# A nanobody at the helical face of a Nostocales toxin

The starting design was a 120-residue nanobody that laid all three CDR loops against a largely helical face of its target, the cytotoxic translational repressor of a toxin-antitoxin stability system from Nostocales. The structures and binding outcomes described here were all computed, and none was measured.

Target sequence, possibly one domain of the protein: MSERYTLRIAKTAEKDLLDLRPKQYKQVVSKILSLQGHPRPQDYAALKGYQGGYRIDQGEYRILYTIDDDNKLVDVFRVGKRNDDEVYKNL

Starting nanobody: QVQLQESGGGLVQPGGSLRLSCAASGLTSSPFVMSWYRQAPGKERELVATTGPGGGYTQYADSVKGRFTISRDNAKNTVSLQMNSLKPEDTAVYYCNLFGLEGFTLADYWGQGTQVTVSS

Predicted structure:
């Protein structure tokens, strides 16, 4: 039984994506799109102190998103390097 | 429907220059990775040049570094390839490619190609 979620990409994440190099952009957007069919992939983890917030990684990049199971919605709101606290700013 | 139209190919002597252009119609908005690929007869298609969705990064195949320059005009949804110091081994069909998110789907658009022939 597969669950299909509606994907939204917040303006903050859209701006983050513009800063990626071509290879990383392709890999990151493919990972983001996979959330529609699998919102909790093997590497997901909850964000501390952020209800309903999660993270996944693609290479050196971290994708921050929320899951709303009641509305079947995934909302990607940040993309940034895993070791850069910039990805967590303004949360 | 999205259409990509390459132009600027042709016959040129070694050492000459050509400028390829790819105009996209039917796109809603950038941000796409925009790339040029080429395919010589009997060979696999290879990446020649690519530029990031924001236009801040470019990458080139080693064989064209210093001779080719990719550029983009997001307002016109156009990507170009300036090819200088052309060599016979640059002879190929050149393809424009746009890759990225369009709404919530992957977009991977290809042009029909333009022939570049470098010969005496």
């Amino acid at each position: 039984m597969s669950e299909r979620y509606t994907l939204r990409i917040a303006k903050t994440a859209e701006k983050d994506l513009l800063d990626l190099r071509p290879k990383q952009y392709k890999q990151v957007v493919s990972k983001i799109l996979s959330l529609q069919g699998h919102p909790r992939p093997q590497d997901y983890a909850a964000l501390k102190g952020y209800q309903g917030g999660y993270r996944i990684d693609q290479g050196e990049y971290r994708i921050l998103y929320t899951i709303d199971d009641d509305n079947k919605l995934v909302d990607v709101f940040r993309v940034g390097k895993r070791n850069d606290d910039e990805v967590y700013k303004n949360l | 429907q999205v259409q990509l139209q390459e132009s600027g190919g042709g016959l040129v002597q070694p050492g000459g220059s050509l400028r390829l252009s790819c105009a996209a119609s039917g796109l809603t908005s950038s941000p796409f990775v925009m790339s040029w690929y080429r395919q010589a007869p009997g060979k696999e298609r290879e990446l020649v040049a690519t530029t990031g969705p924001g236009g801040g990064y470019t990458q080139y195949a080693d064989s064209v570094k210093g001779r080719f320059t990719i550029s983009r005009d997001n307002a016109k949804n156009t990507v170009s390839l300036q090819m200088n110091s052309l060599k016979p081994e640059d002879t190929a069909v050149y393809y424009c490619n746009l890759f990225g998110l369009e709404g919530f789907t992957l977009a991977d658009y290809w042009g029909q190609g333009t022939q570049v022939t470098v010969s005496s």

Numbering runs sequentially along each chain and follows no antibody scheme.

In CDR1, Pro31 rested on target Leu18, and Val33 on target Pro22, Tyr25 and Lys26. CDR2 covered the target from Leu18 to Tyr25, with a backbone-to-backbone hydrogen bond from its Gly54 to target Leu18. CDR3 reached further along, to target Val29, Leu33 and Gln36, and across to Leu7 on a strand.

Each round made changes in the nanobody and compared the result with the reference, the best design up to then.

## The three loops along the target's helices

Round 1 put isoleucine in place of Pro31 and glycine in place of Phe104. The predicted effect was neutral, and the reference stayed. Ile31 kept target Leu18, added Glu14 and Tyr25, and formed a backbone hydrogen bond to Tyr25. Gly104 gave up the ring's contact with target Leu7 but kept the backbone hydrogen bond to Gln36, which needs no side chain.

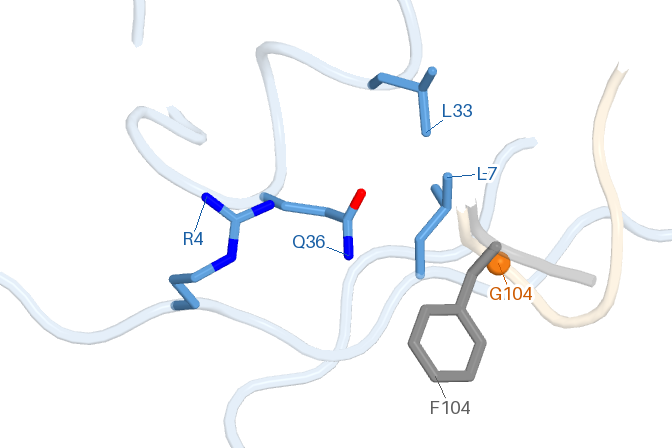
Glycine in place of Phe104 near target Leu7, Leu33 and Gln36, with the old side chain gray, the new one orange and target residues blue. Throughout, dashed lines are the polar contacts of just the one model drawn; some don't hold up in repeat predictions, and the text doesn't count them.

Round 2, with phenylalanine in place of Pro53 and tyrosine in place of Phe104, brought a large predicted loss. Pro53 had nestled against target Leu18 and Tyr25, and Phe104 against Leu7. The variant could not be placed reliably on the target, so its contacts are unknown. A large ring at 53 may have crowded CDR2, but neither change was tested alone.

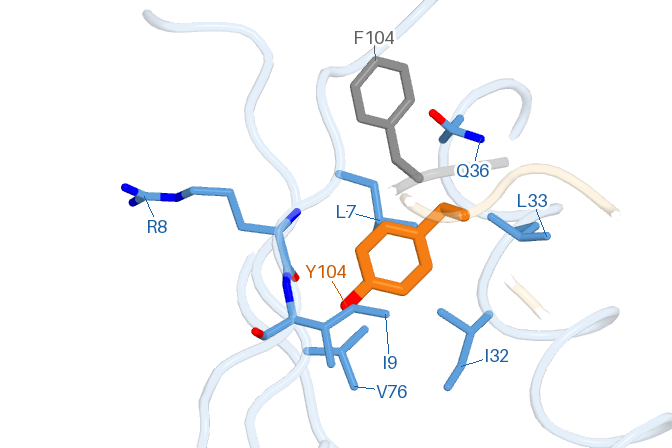
Tyrosine in place of Phe104 near target Leu7, Leu33 and Gln36, with the variant laid onto the earlier pose.

In round 3, serine in place of Gly52 and tyrosine in place of Phe99 were predicted to improve binding, and both entered the reference. Gly52 had only grazed target Leu20 and Pro22, whereas serine sat against Pro22. Tyr99 lay on target Lys26 as phenylalanine had, while nanobody Tyr57 left target Leu20. Serine may have filled a small gap, though the credit belongs to the pair.

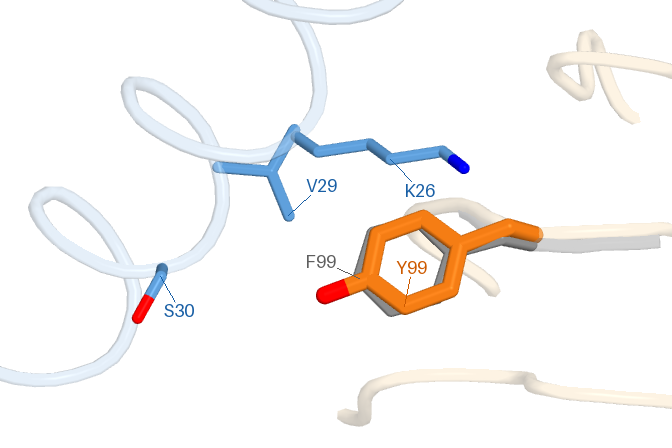
Tyrosine in place of Phe99, beside target Lys26, Val29 and Ser30.

Round 4 tried serine in place of Thr50 and valine in place of Leu101, and the predicted effect was negative. Position 50 still met target Pro22. Leu101 had spanned target Ile9, Val29 and Leu33, with a backbone hydrogen bond to Tyr25, but valine retained only Val29. Nanobody Tyr37 gained a hydrogen bond to target Lys26, and Tyr99 a contact with target Tyr25, yet these apparently could not make up for the shorter hydrophobic reach.

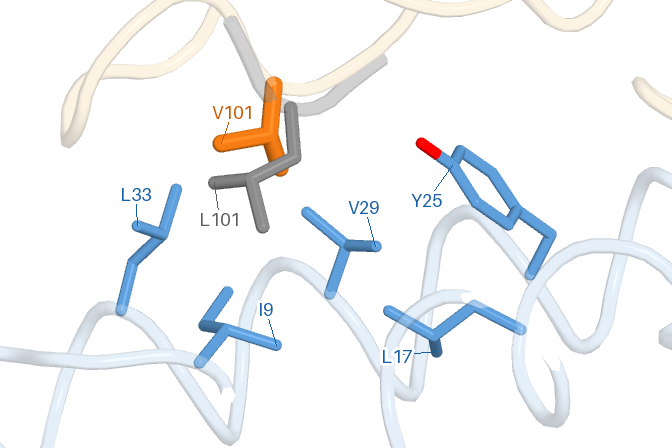
Valine in place of Leu101, among target Ile9, Tyr25, Val29 and Leu33.

## The Pro22 contact and the edges of the site

Phenylalanine in place of Ser52, the sole change of round 5, was predicted to impair binding severely. Serine had fitted against target Pro22, and with the ring there no dependable binding position emerged. The likely reason was too little room between CDR2 and the target for an aromatic side chain.

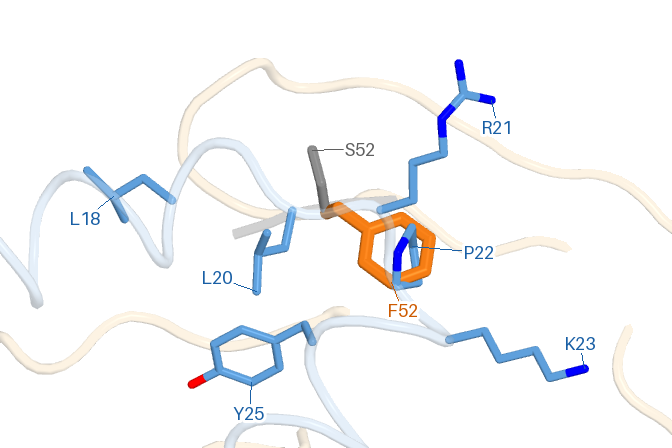
Phenylalanine in place of Ser52 near target Leu20, Arg21 and Pro22, with the variant laid onto the earlier pose.

Round 6 tested glycine in place of Phe104 by itself. It was expected to enhance affinity and was carried forward. The ring had leaned on target Leu7 and Arg8, while glycine only brushed Leu7, Ile9, Leu33 and Gln36. Reduced contact does not explain a predicted gain, but glycine's backbone freedom may have let CDR3 settle more comfortably. In round 1 this change had come with a partner and on an earlier reference.

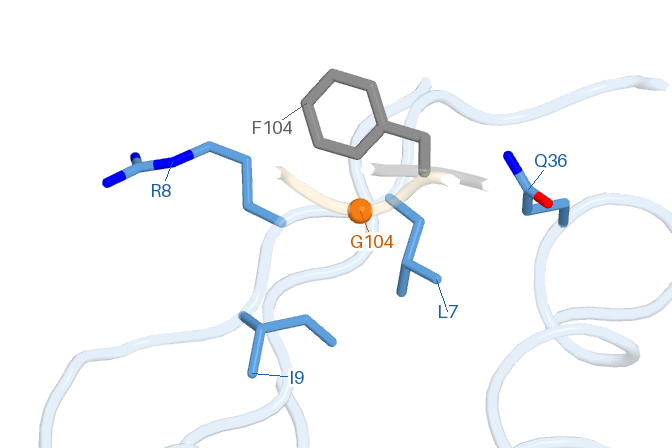
Glycine in place of Phe104, near target Leu7, Arg8, Ile9 and Gln36.

Leucine in place of Pro31 left predicted binding about the same in round 7 and was not kept. In this reference, proline made only glancing contact with target Leu18 and Tyr25. Leucine lay against Glu14 and Leu18 and made a backbone hydrogen bond to Tyr25. Unlike proline, it has a backbone NH to offer, but the richer contacts brought no clear predicted benefit.

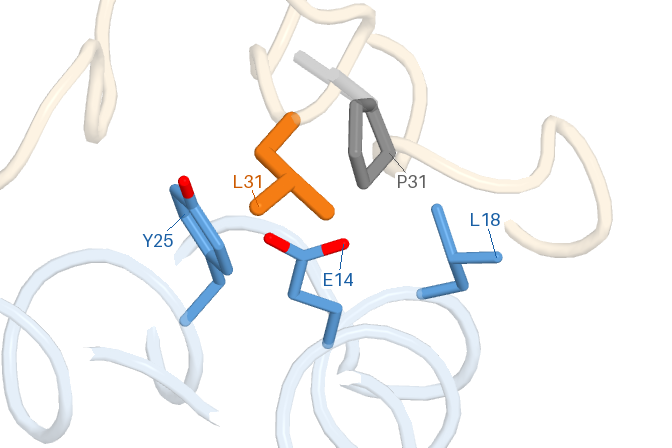
Leucine in place of Pro31, beside target Glu14, Leu18 and Tyr25.

Round 8 combined glycine in place of Ser52 with proline in place of Leu101, for a strongly negative predicted effect. Glycine loosened the contact with target Pro22. Proline held only target Val29, losing Ile9, Leu33 and the hydrogen bond to Tyr25. Nanobody Tyr57 regained target Leu20, and Gly104 bonded to target Gln36, but these were probably small returns for weakening two central contacts.

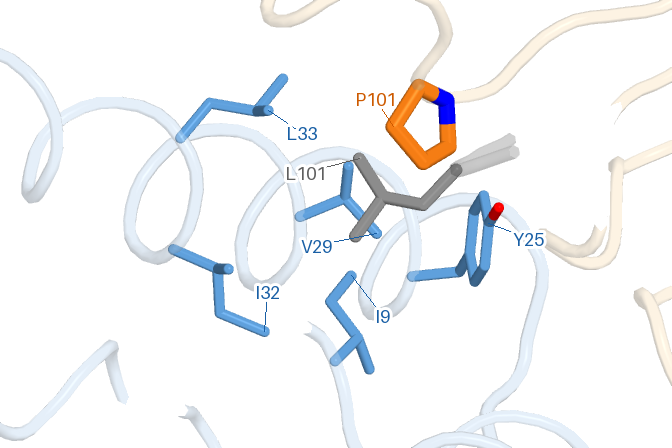
Proline in place of Leu101, among target Ile9, Tyr25, Val29 and Leu33.

Round 9 introduced arginine in place of Gly56 and glycine in place of Ala107. The result was a predicted gain, and both changes joined the reference. Neither position touched the target consistently before or after, so the contacts offer no explanation. An indirect effect on the shape of CDR2 or CDR3 is possible.

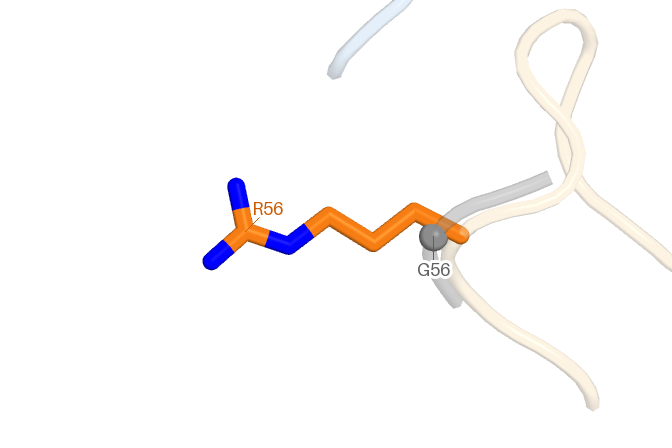
Arginine in place of Gly56, with no target residue close enough to be drawn.

## CDR2 at Leu18 and CDR3 at Lys26

In round 10, glutamine in place of Pro53 and threonine in place of Gly103 were expected to reduce affinity sharply. Glutamine still met target Leu18 and Tyr25, while position 103 lost its faint touch on target Leu7. Nanobody Tyr57 picked up target Leu20, but Gly54 lost its backbone bond to target Leu18 and Val33 left target Lys26. Proline's rigid ring may have been holding CDR2 in shape for that bond.

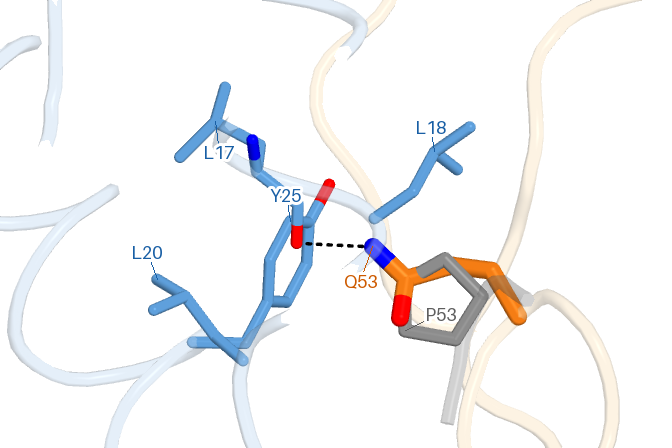
Glutamine in place of Pro53, near target Leu17, Leu18, Leu20 and Tyr25.

Arginine in place of Tyr99 and tyrosine in place of Gly104 gave a large predicted loss in round 11. Tyr99 had by then been touching both Tyr25 and Lys26 of the target. Arginine kept only Lys26, setting one positive charge beside another. Tyr104 reached target Leu7 and made the backbone bond to Gln36, but restored bulk where removing it had helped. Either change could have been responsible.

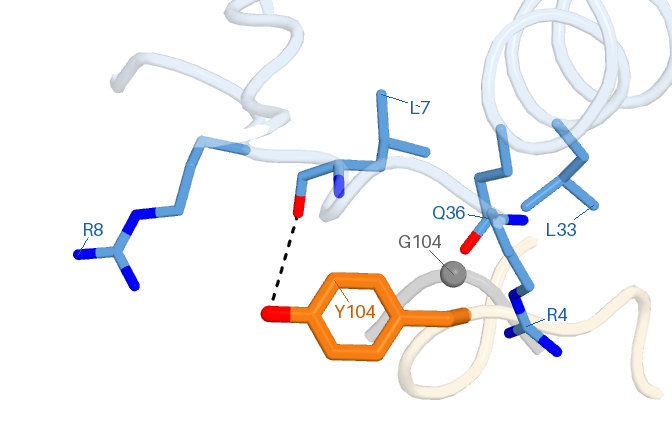
Tyrosine in place of Gly104 near target Leu7, Arg8 and Gln36, with the old binder laid onto the new pose.

For round 12, with asparagine in place of Thr51 and threonine in place of Ser52, the predicted effect was strongly negative. Position 51 lost its light touch on target Pro22, while Thr52 met both Arg21 and Pro22. Nanobody Tyr57 and Gln59 gained target Leu20 and Pro22 respectively, but Val33 left Pro22 and Gly54 again lost its bond to target Leu18. The pair seems to have shifted CDR2 out of its close fit.

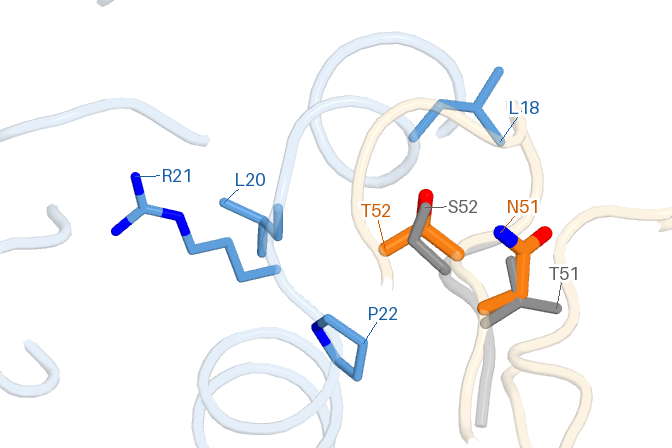
Asparagine in place of Thr51 and threonine in place of Ser52, near target Leu18, Arg21 and Pro22.

Round 13 placed serine instead of Tyr99 and valine in place of Gly104, which were predicted to impair binding. Serine scarcely reached target Tyr25 and Lys26, where the ring had rested. Valine gained target Leu7 and the backbone bond to Gln36, but nanobody Leu106 came off target Leu33. Contact at the strand edge apparently did not replace what was lost along the helix.

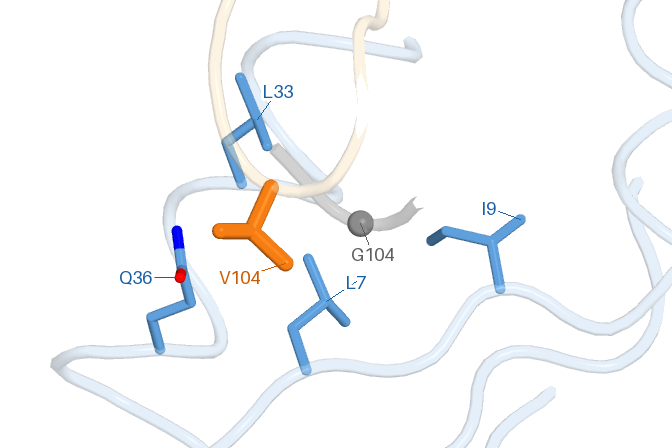
Valine in place of Gly104, near target Leu7, Ile9, Leu33 and Gln36.

Tyrosine in place of Ser52 and methionine in place of Tyr99, in round 14, were expected to reduce affinity greatly. The old residues had met target Pro22 and target Tyr25 and Lys26 respectively, but the variant's placement was too uncertain to assign contacts. Since phenylalanine alone at 52 had done the same, crowding there was the likelier cause, and little could be learned about methionine.

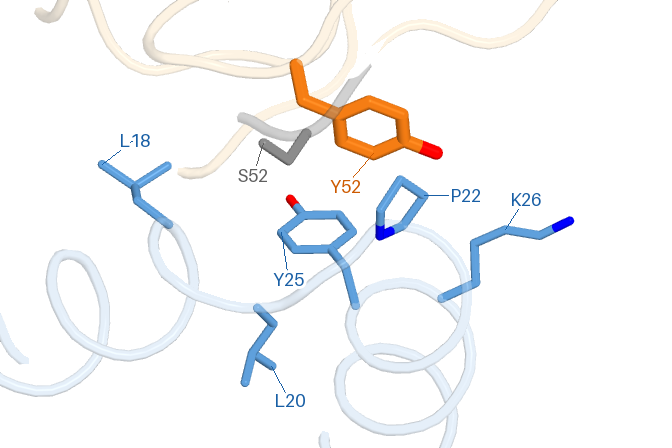
Tyrosine in place of Ser52, near target Leu20, Pro22 and Tyr25.

## The hydrophobic patch and its surroundings

Round 15 tried phenylalanine in place of Gly103, with no appreciable predicted effect, and glycine stayed. Glycine had skimmed target Leu7, and the ring did little more, lightly touching Leu7 and Glu14. The position seemed to offer room for bulk but no surface to bury it against.

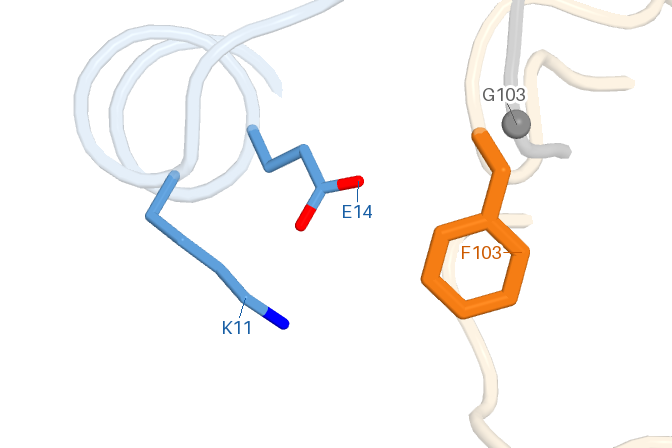
Phenylalanine in place of Gly103, near target Lys11 and Glu14.

A large predicted loss followed in round 16 from isoleucine in place of Thr50 and tryptophan in place of Leu101. Isoleucine remained on target Pro22. Tryptophan kept target Ile9, Leu33 and the bond to Tyr25, but traded Val29 for Leu7, and nanobody Val33 lost target Lys26. The broad ring may have fitted the patch less well than leucine, although the change at 50 could also have contributed.

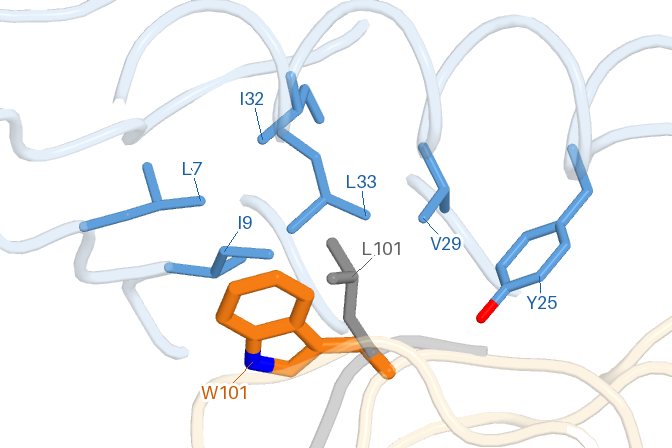
Tryptophan in place of Leu101, among target Leu7, Ile9, Val29 and Leu33.

Round 17 paired leucine in place of Pro31 with isoleucine in place of Leu106. The predicted effect was positive, and this became the reference. Leu31 kept proline's contact with target Leu18 and added Glu14 and the backbone bond to Tyr25. Ile106 stayed on target Leu33, and nanobody Gly104 gained its backbone bond to target Gln36. Leu31 alone had been neutral on an earlier reference, so isoleucine or the combination may have mattered, but Ile106 was never isolated.

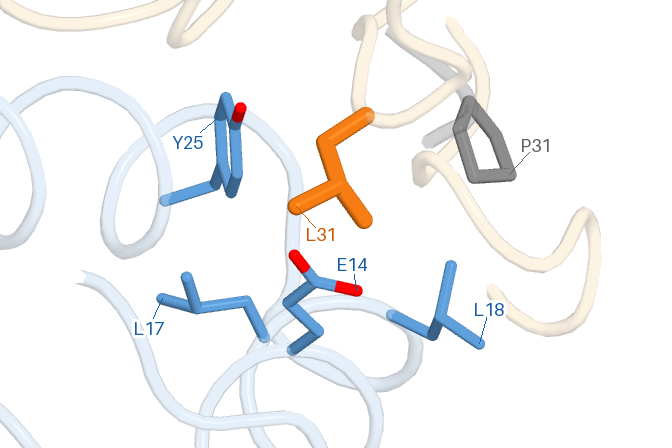
Leucine in place of Pro31, beside target Glu14, Leu17, Leu18 and Tyr25.

In round 18, threonine in place of Tyr57 and tryptophan in place of Tyr99 left predicted affinity essentially unchanged, and neither was kept. Position 57 lost target Asp19 but held Arg21, and nanobody Arg56 formed a salt bridge with Asp19. Trp99 spread from target Lys26 onto Tyr25 and Val29, while nanobody Leu31 lost target Leu18. These exchanges may have roughly cancelled.

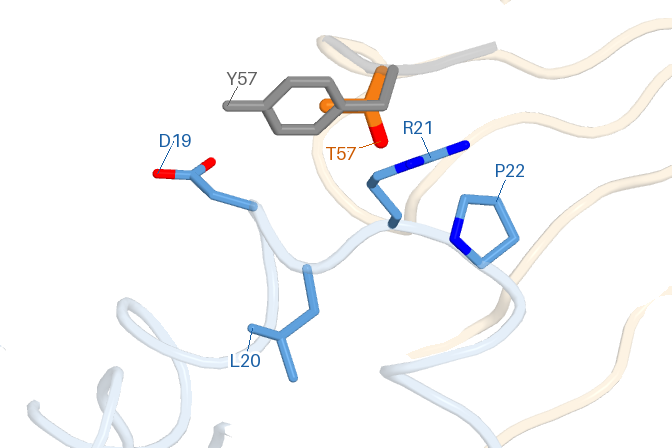
Threonine in place of Tyr57, near target Asp19, Leu20, Arg21 and Pro22.

Serine in place of both Gly100 and Gly104 was predicted to impair binding heavily in round 19. Position 100 still only grazed target Tyr25. Ser104 kept the backbone bond to target Gln36 and added a side-chain bond, and nanobody Ile106 gained target Val29. The contacts do not account for the result; perhaps CDR3 needed a backbone shape that glycine adopts more easily.

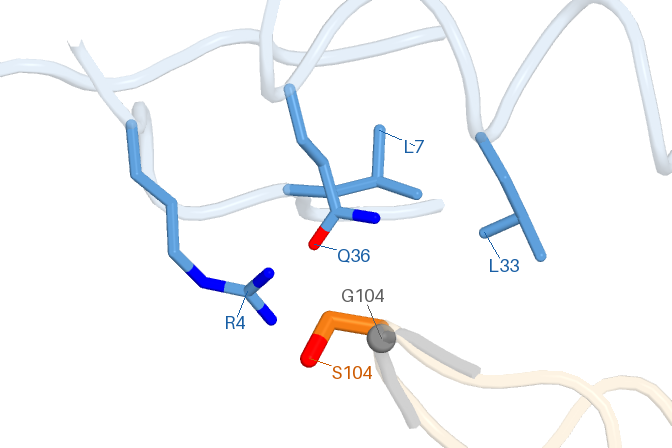
Serine in place of Gly104, near target Leu7, Leu33 and Gln36.

## What the target wants from a binder

The best design was the reference from round 17. It carried Leu31, Ser52, Arg56, Tyr99, Gly104, Ile106 and Gly107, had a confidently modelled interface, and showed a large predicted gain over the start.

Its sequence: QVQLQESGGGLVQPGGSLRLSCAASGLTSSLFVMSWYRQAPGKERELVATTSPGGRYTQYADSVKGRFTISRDNAKNTVSLQMNSLKPEDTAVYYCNLYGLEGGTIGDYWGQGTQVTVSS

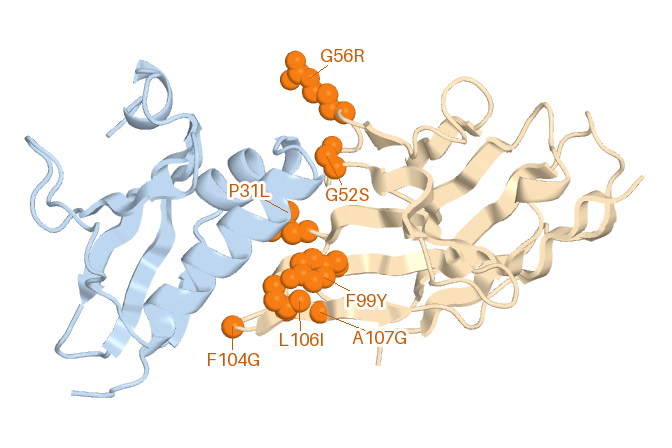
The final complex, with the target pale blue, the nanobody pale orange and the side chains that differ from the start as orange spheres.

Around target Leu18, Pro22 and Tyr25, the predictions favored a compact fit: nanobody Val33, Thr50, Ser52 and Pro53, with the Gly54 backbone bonded to target Leu18. They disfavored aromatic rings at 52, and both variants that lost the Gly54 bond fared much worse. Leucine at 31 was accommodated, though it brought no predicted gain alone.

In CDR3, they favored an aromatic ring at 99 against target Lys26, leucine at 101 across target Ile9, Val29 and Leu33, and isoleucine at 106 on Leu33. Shorter or bulkier residues at 101 and non-aromatic ones at 99 appeared only in poorer designs, though always alongside another change. Glycine was preferred at 104, where the backbone could reach target Gln36, and was the safer choice at 100. Arg56 and Gly107 helped as a pair for reasons the contacts did not show. Overall, the predictions favored preserving close fit and loop geometry over adding bulk or extra contacts at the edges.